# Substitutions at a nanobody interface with a *Celeribacter* monooxygenase

## The starting design and its pose

The starting design was a 121-residue nanobody (VHH) modelled against an antibiotic biosynthesis monooxygenase from *Celeribacter*. Nothing was tested at the bench: all structures and effects on binding were computed.

Target sequence: MNIQMIETVIFQLAEGATETDLAARAQDLEAYFLTFPGYLGRALYKREDGNWVDQISWADQATMEACDAGFRDHPAAAPYMALVKPESVIMHRTPPIFAKAADLEAA

Starting nanobody: QVQLVESGGGMVQPGGSLRLSCAASGFSISGYWMSWVRRAPGKGPEWVSVIFGGDGITSYADSVEGRFTISRDNAKNTLYLQMNSLKPEDTALYYCARIDLGFYTFEIDYWGQGTQVTVSS

Residues are numbered sequentially along each chain, without an antibody numbering scheme.

The nanobody's CDR3 lay against a largely hydrophobic site formed by the target's strands and helices. Its F103 contacted target E7, F33, I56 and F71, while its Y104 lay among target V9, F11, D54, Y80, M81, V84 and M91, hydrogen-bonding to D54 and Y80. Binder W33, F52, I57, L101 and F106 covered the target's stretch from A78 to P86, and framework residues W47 and V50 also met P86. Binder D100 formed a salt bridge with target R72, and binder E65 sat near the like charge of target E15.

## I57L and Y104T

The first variant combined I57L in CDR2 with Y104T in CDR3 and was predicted to be damaging, so the starting sequence remained the working design. No reliable pose emerged. I57 had rested on target A82, and leucine preserved its hydrophobic character. Threonine, however, was probably too short to reproduce tyrosine's hydrogen bonds to target D54 and Y80. That made Y104T the likelier cause, although the effects were not separated.

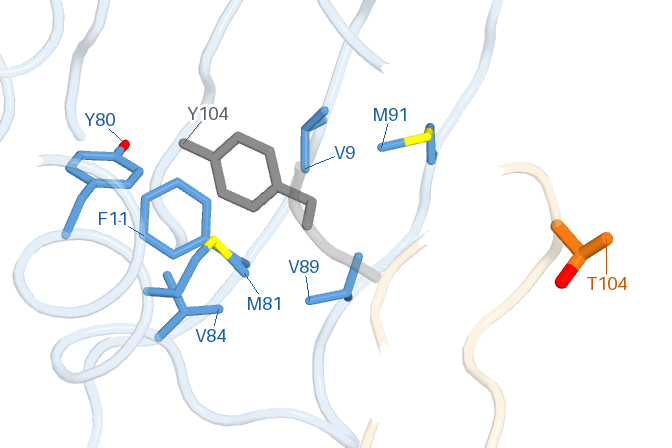
Y104T laid onto the earlier design's pose, with the old side chain in gray, the new one in orange and target residues including V9, F11 and Y80 in blue. Only one of the repeated predictions is pictured each time, with dashes for its possible hydrogen bonds; the text follows the consensus of the predictions, so the two can differ.

## W33F

With W33F in CDR1, predicted affinity rose, and this variant became the working design. Tryptophan had contacted target M81 and A82; phenylalanine kept these partners and added A78. The smaller ring may have fitted more closely against this nonpolar helical surface.

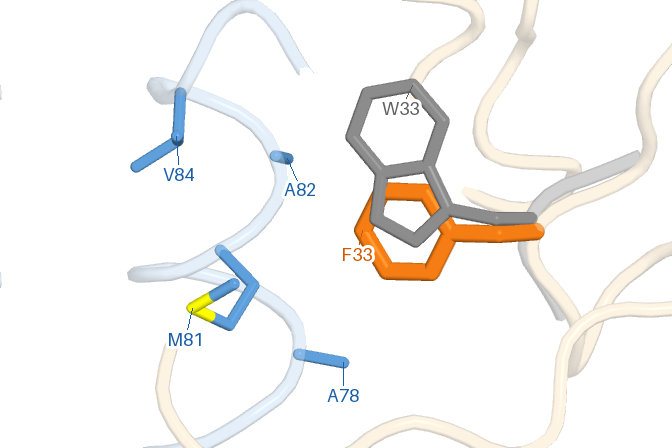
W33F beside target A78, M81, A82 and V84.

## S59Y and Y104V

Pairing S59Y in CDR2 with Y104V was expected to hurt severely, and neither was kept. Where serine had only grazed the target, Y59 lay against A14, K85 and P86 and hydrogen-bonded to E87. V104 reached target V9, M81 and V89 but lacked tyrosine's hydrogen bonds and much of its packing.

Elsewhere, binder F33 lost target A82, binder D62 approached the like charge of target E15, and binder F103 gained a backbone hydrogen bond to target D68. The added contacts apparently could not offset the losses, though the effect of S59Y alone remained unknown.

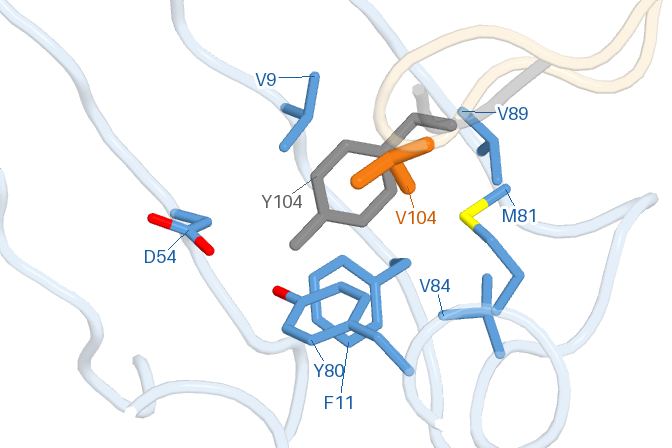
Y104V among target residues including V9, D54, Y80, M81 and V89.

## Y104G

The modelled interaction became weaker with Y104G alone, and the substitution was discarded. Glycine, having no side chain, only skimmed the site that tyrosine had occupied and lost its hydrogen bonds. Neighbouring F103 picked up target V9, L29 and D54. This partial compensation might explain why the penalty was not larger.

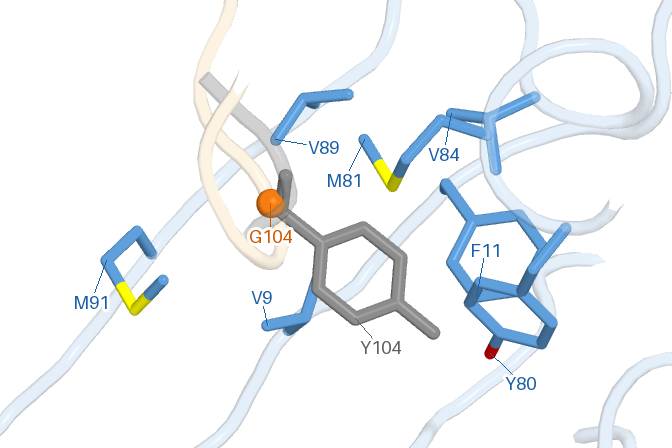
Y104G with target residues including V9, F11, Y80 and M91.

## L101N and Y104E

Predicted affinity fell steeply when L101N and Y104E were introduced together in CDR3, leaving the working design unchanged. The variant could not be placed with confidence. Asparagine put a polar amide where leucine had met target A78 and M81, and glutamate would have brought a negative charge into a mostly nonpolar pocket beside target D54. Either could have contributed.

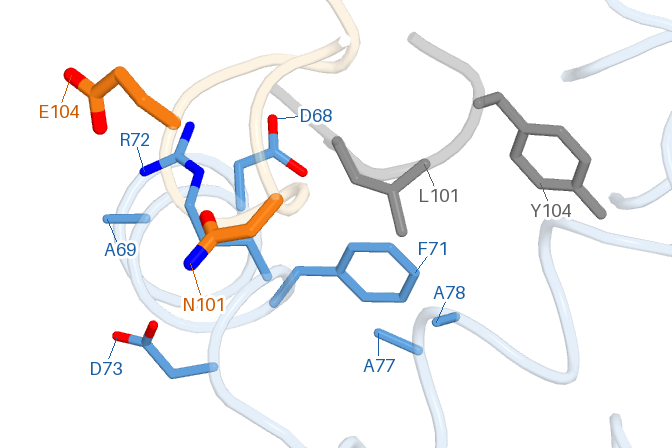
Y104E and L101N laid onto the earlier design's pose, with target residues including F71, R72, A77 and A78.

## F103S

The CDR3 substitution F103S was predicted to be highly damaging and was rejected. Phenylalanine had spanned target E7, F33, I56 and F71. Serine retained only F71 from that group, while making a backbone hydrogen bond to target D68. The polar contact seemed a poor exchange for a ring covering a broad hydrophobic patch.

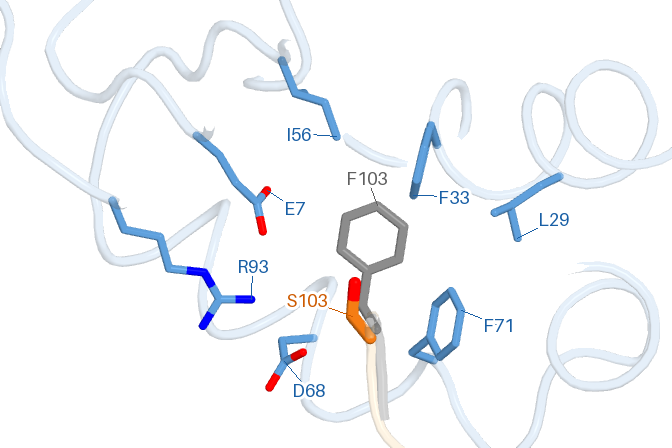
F103S among target residues including E7, F33, I56, D68 and F71.

## L101F

L101F was predicted to be tolerated, with no clear gain, so leucine stayed. The ring preserved contact with target A78 and M81 and extended to F71, R72 and A77. There was evidently room for a larger hydrophobic residue, but touching more of the target did not in itself improve the design.

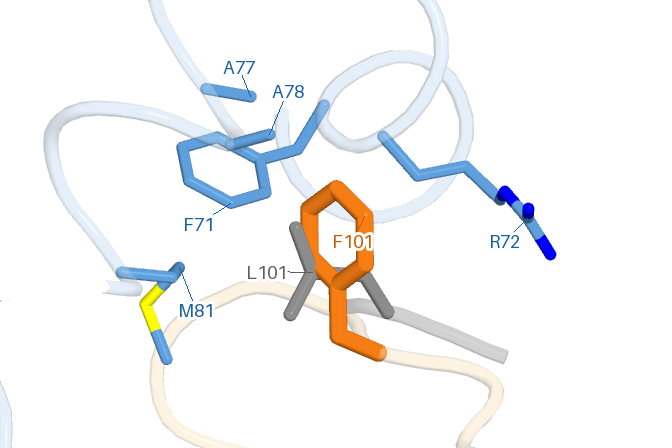
L101F beside target F71, R72, A77, A78 and M81.

## D55E

Predicted affinity was essentially unchanged by D55E in CDR2, which was not adopted. Aspartate had merely brushed target A82, and glutamate made no consistent contact. The result suited a peripheral position where the charge was conserved and the extra length probably faced solvent.

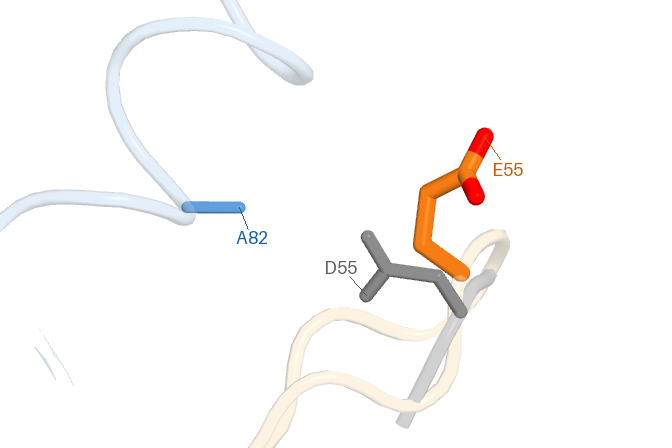
D55E with target A82.

## F33R and S59E

The combination of F33R in CDR1 and S59E in CDR2 made the modelled interaction much weaker and was dropped. Its pose was too uncertain to interpret. Arginine replaced a ring that had covered target A78, M81 and A82, none of which could balance its charge. Glutamate would have lain near both K85 and E87 of the target, with mixed electrostatic consequences. Neither substitution could be singled out.

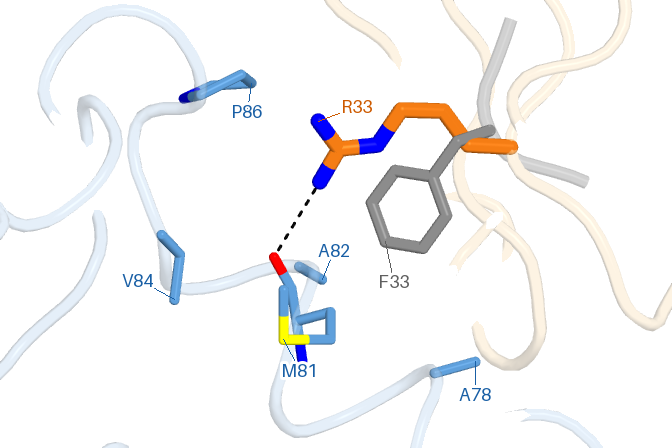
F33R with target A78, M81, A82, V84 and P86.

## F52R

F52R in CDR2 was expected to hurt and was not retained. Phenylalanine had lain against target A78 and A82. Arginine kept A82 and hydrogen-bonded to its backbone, but lost A78, while binder W47 lost target P86. The cost of placing a charge on a nonpolar surface, or the disturbed framework contact, may have outweighed the new bond.

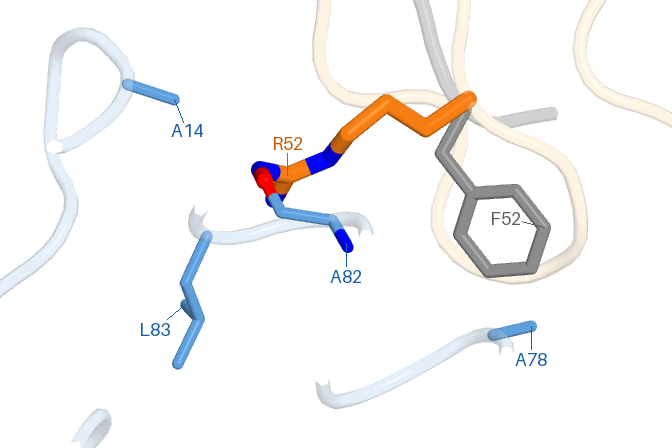
F52R with target A14, A78, A82 and L83.

## Y104W

With Y104W, predicted affinity fell sharply, and tyrosine was kept. Tryptophan contacted all of tyrosine's partners and added target V89, but made no hydrogen bond to D54 or Y80. Binder F103 also lost target I56 while gaining D68 and M91. Aromatic bulk thus appeared insufficient: the pocket probably favored tyrosine's precisely placed hydroxyl, and the larger ring may have displaced its neighbour.

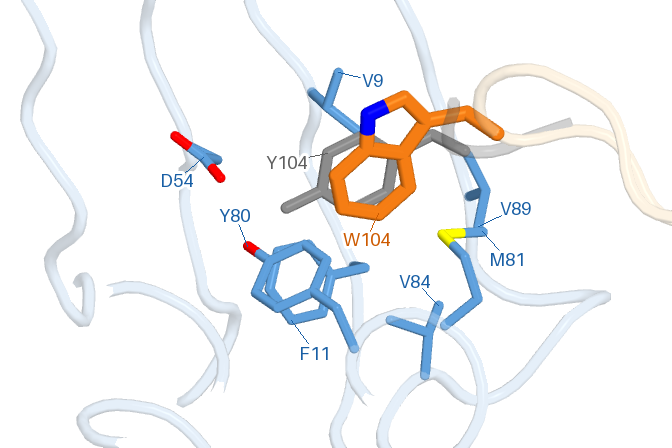
Y104W among target residues including V9, F11, D54, Y80 and V89.

## S59I and Y104W

A variant carrying both S59I and Y104W was predicted to be severely damaging and was set aside. It yielded no dependable pose from which to read contacts. The result agreed with that of Y104W alone, and a hydrophobic residue at binder position 59, near the target's K85–E87 loop, offered no evident rescue.

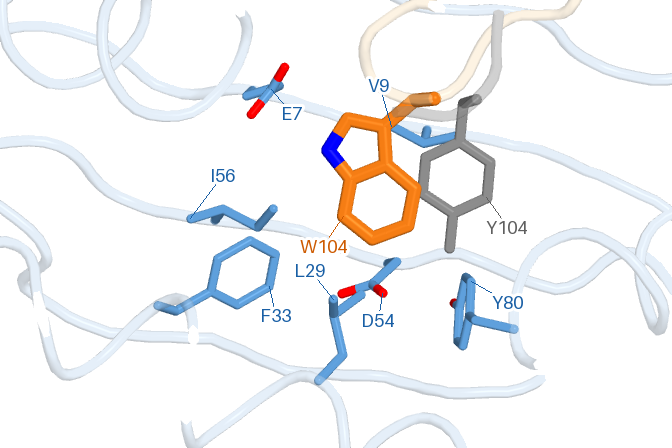
Y104W with target residues including E7, V9, D54, I56 and Y80.

## F52M

The modelled interaction held about steady with F52M, and the working design kept phenylalanine. Methionine maintained contact with target A82 but not A78. Since arginine had also lost A78 and fared worse, nonpolar character at binder position 52 seemed to matter more than that contact or an aromatic ring.

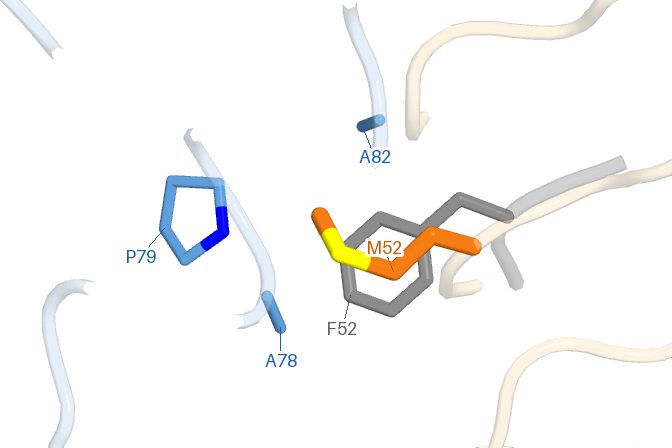
F52M beside target A78, P79 and A82.

## L101I

L101I was predicted to be advantageous and joined W33F in the working design. Isoleucine retained target A78 and M81 and added A77, although binder Y104 lost its contact with M81. Phenylalanine had also reached A77 without benefit, so the contacts did not fully explain the gain. Branching closer to the backbone may have suited the local shape of CDR3.

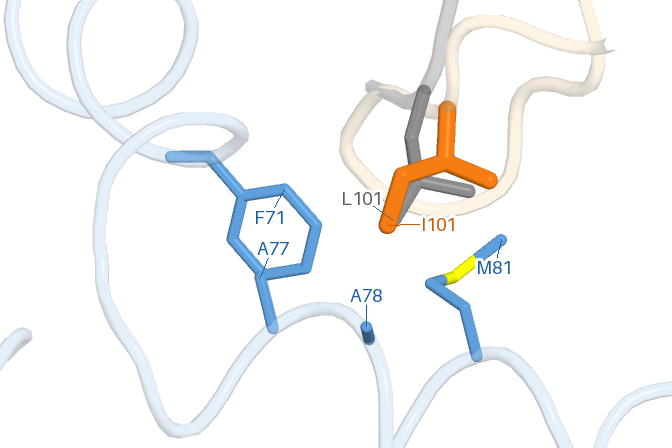
L101I beside target F71, A77, A78 and M81.

## T105W

The CDR3 substitution T105W greatly weakened the modelled interaction and was discarded. Threonine had made only glancing contact with target M81. Tryptophan engaged V9, F71, Y80, M81, V84, V89 and M91, mostly the partners of binder Y104, and the pose shifted.

Binder I101 exchanged target A77 for F71 and R72, while binder F103 lost target E7 and F33 and gained a backbone hydrogen bond to R93. The large ring probably competed for an occupied pocket and pushed the loop into a poorer arrangement.

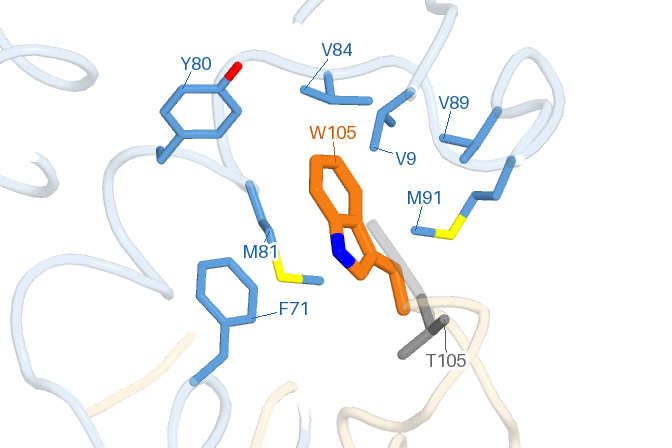
T105W among target residues including V9, F71, Y80, M81 and M91.

## D55S and D100Y

Together, D55S in CDR2 and D100Y in CDR3 were expected to help, and both entered the working design. Position 55 had no persistent target contact before or after. At position 100, the salt bridge to target R72 gave way to tyrosine packing against that residue. Binder I101 gained a backbone hydrogen bond to R72, and binder W47 and S59 gained target K85 and A14, respectively.

Aromatic rings can lie favorably against arginine, making D100Y a plausible contributor. However, both substitutions removed a negative charge near an acidic target, and neither was examined alone.

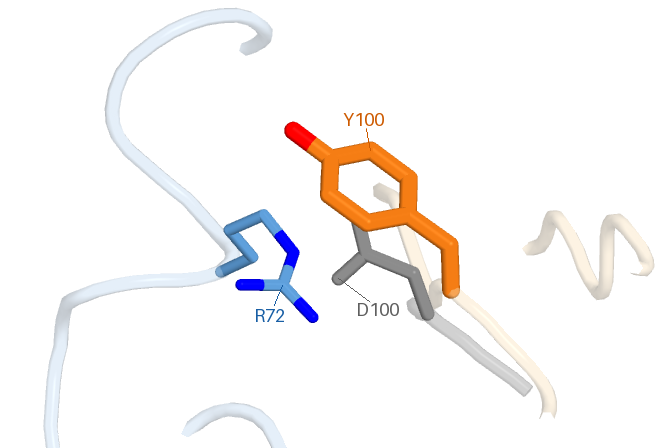
D100Y beside target R72.

## F106M

Predicted affinity dropped markedly with F106M in CDR3, which was not carried forward. Methionine kept target M81 and P86 but lost V84. The newly gained contacts of binder W47, S59 and I101 also disappeared. These wider losses suggested that the rigid ring helped to brace the interface in a way that flexible methionine could not.

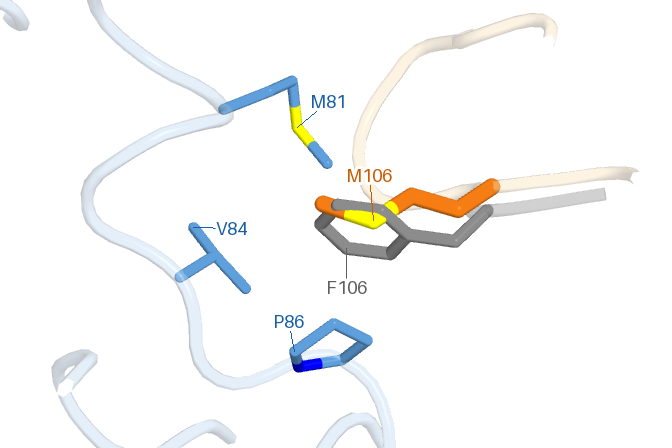
F106M beside target M81, V84 and P86.

## F33N and Y104A

Introducing F33N with Y104A was expected to hurt badly, and the working design stood. No trustworthy placement was obtained. Asparagine presumably matched target A78, M81 and A82 poorly, while alanine could neither fill the tyrosine pocket nor supply its hydroxyl. Their separate costs were unresolved.

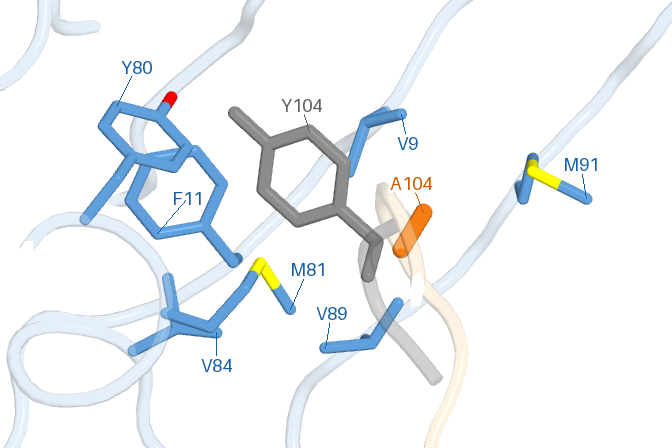
Y104A with target residues including V9, F11, Y80 and V89.

## G102I

G102I in CDR3 weakened the modelled interaction, so glycine was retained. Glycine had scarcely met target F71 and M81, and isoleucine only grazed these and D68. Meanwhile, binder I101 lost its backbone hydrogen bond to target R72, and binder Y104 lost target V89. The branched residue may have restricted a loop conformation open to glycine while adding little packing.

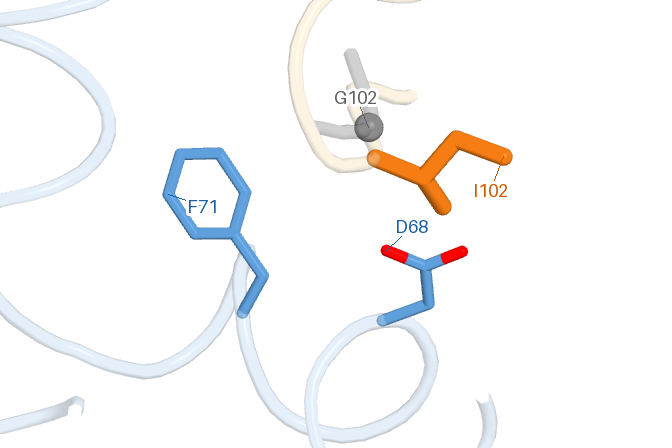
G102I with target D68 and F71.

## The final design

The best design overall carried W33F, D55S, D100Y and L101I. It ranked far above the starting design in predicted binding, and its interface was modelled with moderate confidence.

Final nanobody: QVQLVESGGGMVQPGGSLRLSCAASGFSISGYFMSWVRRAPGKGPEWVSVIFGGSGITSYADSVEGRFTISRDNAKNTLYLQMNSLKPEDTALYYCARIYIGFYTFEIDYWGQGTQVTVSS

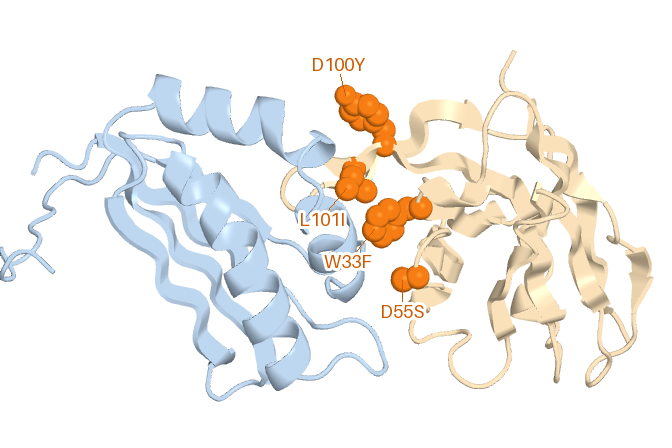
The whole final complex, with the target in pale blue, the binder in pale orange and the side chains that differ from the start as orange spheres.

## What the predictions favored at this target

The predictions favored an interface built on three aromatic residues of the binder's CDR3. Tyrosine at 104 combined hydrophobic packing with hydrogen bonds to target D54 and Y80, and every variant that replaced it fared worse. Phenylalanine at 103 covered the patch around target F33, I56 and F71, and phenylalanine at 106 bridged target M81, V84 and P86.

Against the target's A77–A82 helical surface, the binder did best with nonpolar side chains: phenylalanine over tryptophan at 33, isoleucine over leucine at 101, and either phenylalanine or methionine at 52. Tyrosine at 100, facing target R72, was favored in combination with serine at 55.

The predictions argued against charge on that nonpolar surface, against bulky residues at binder positions 102 and 105, and against trading a well-fitted ring for an isolated hydrogen bond. Additional contacts offered no predicted benefit when they came at the expense of the fit of binder F103 and Y104.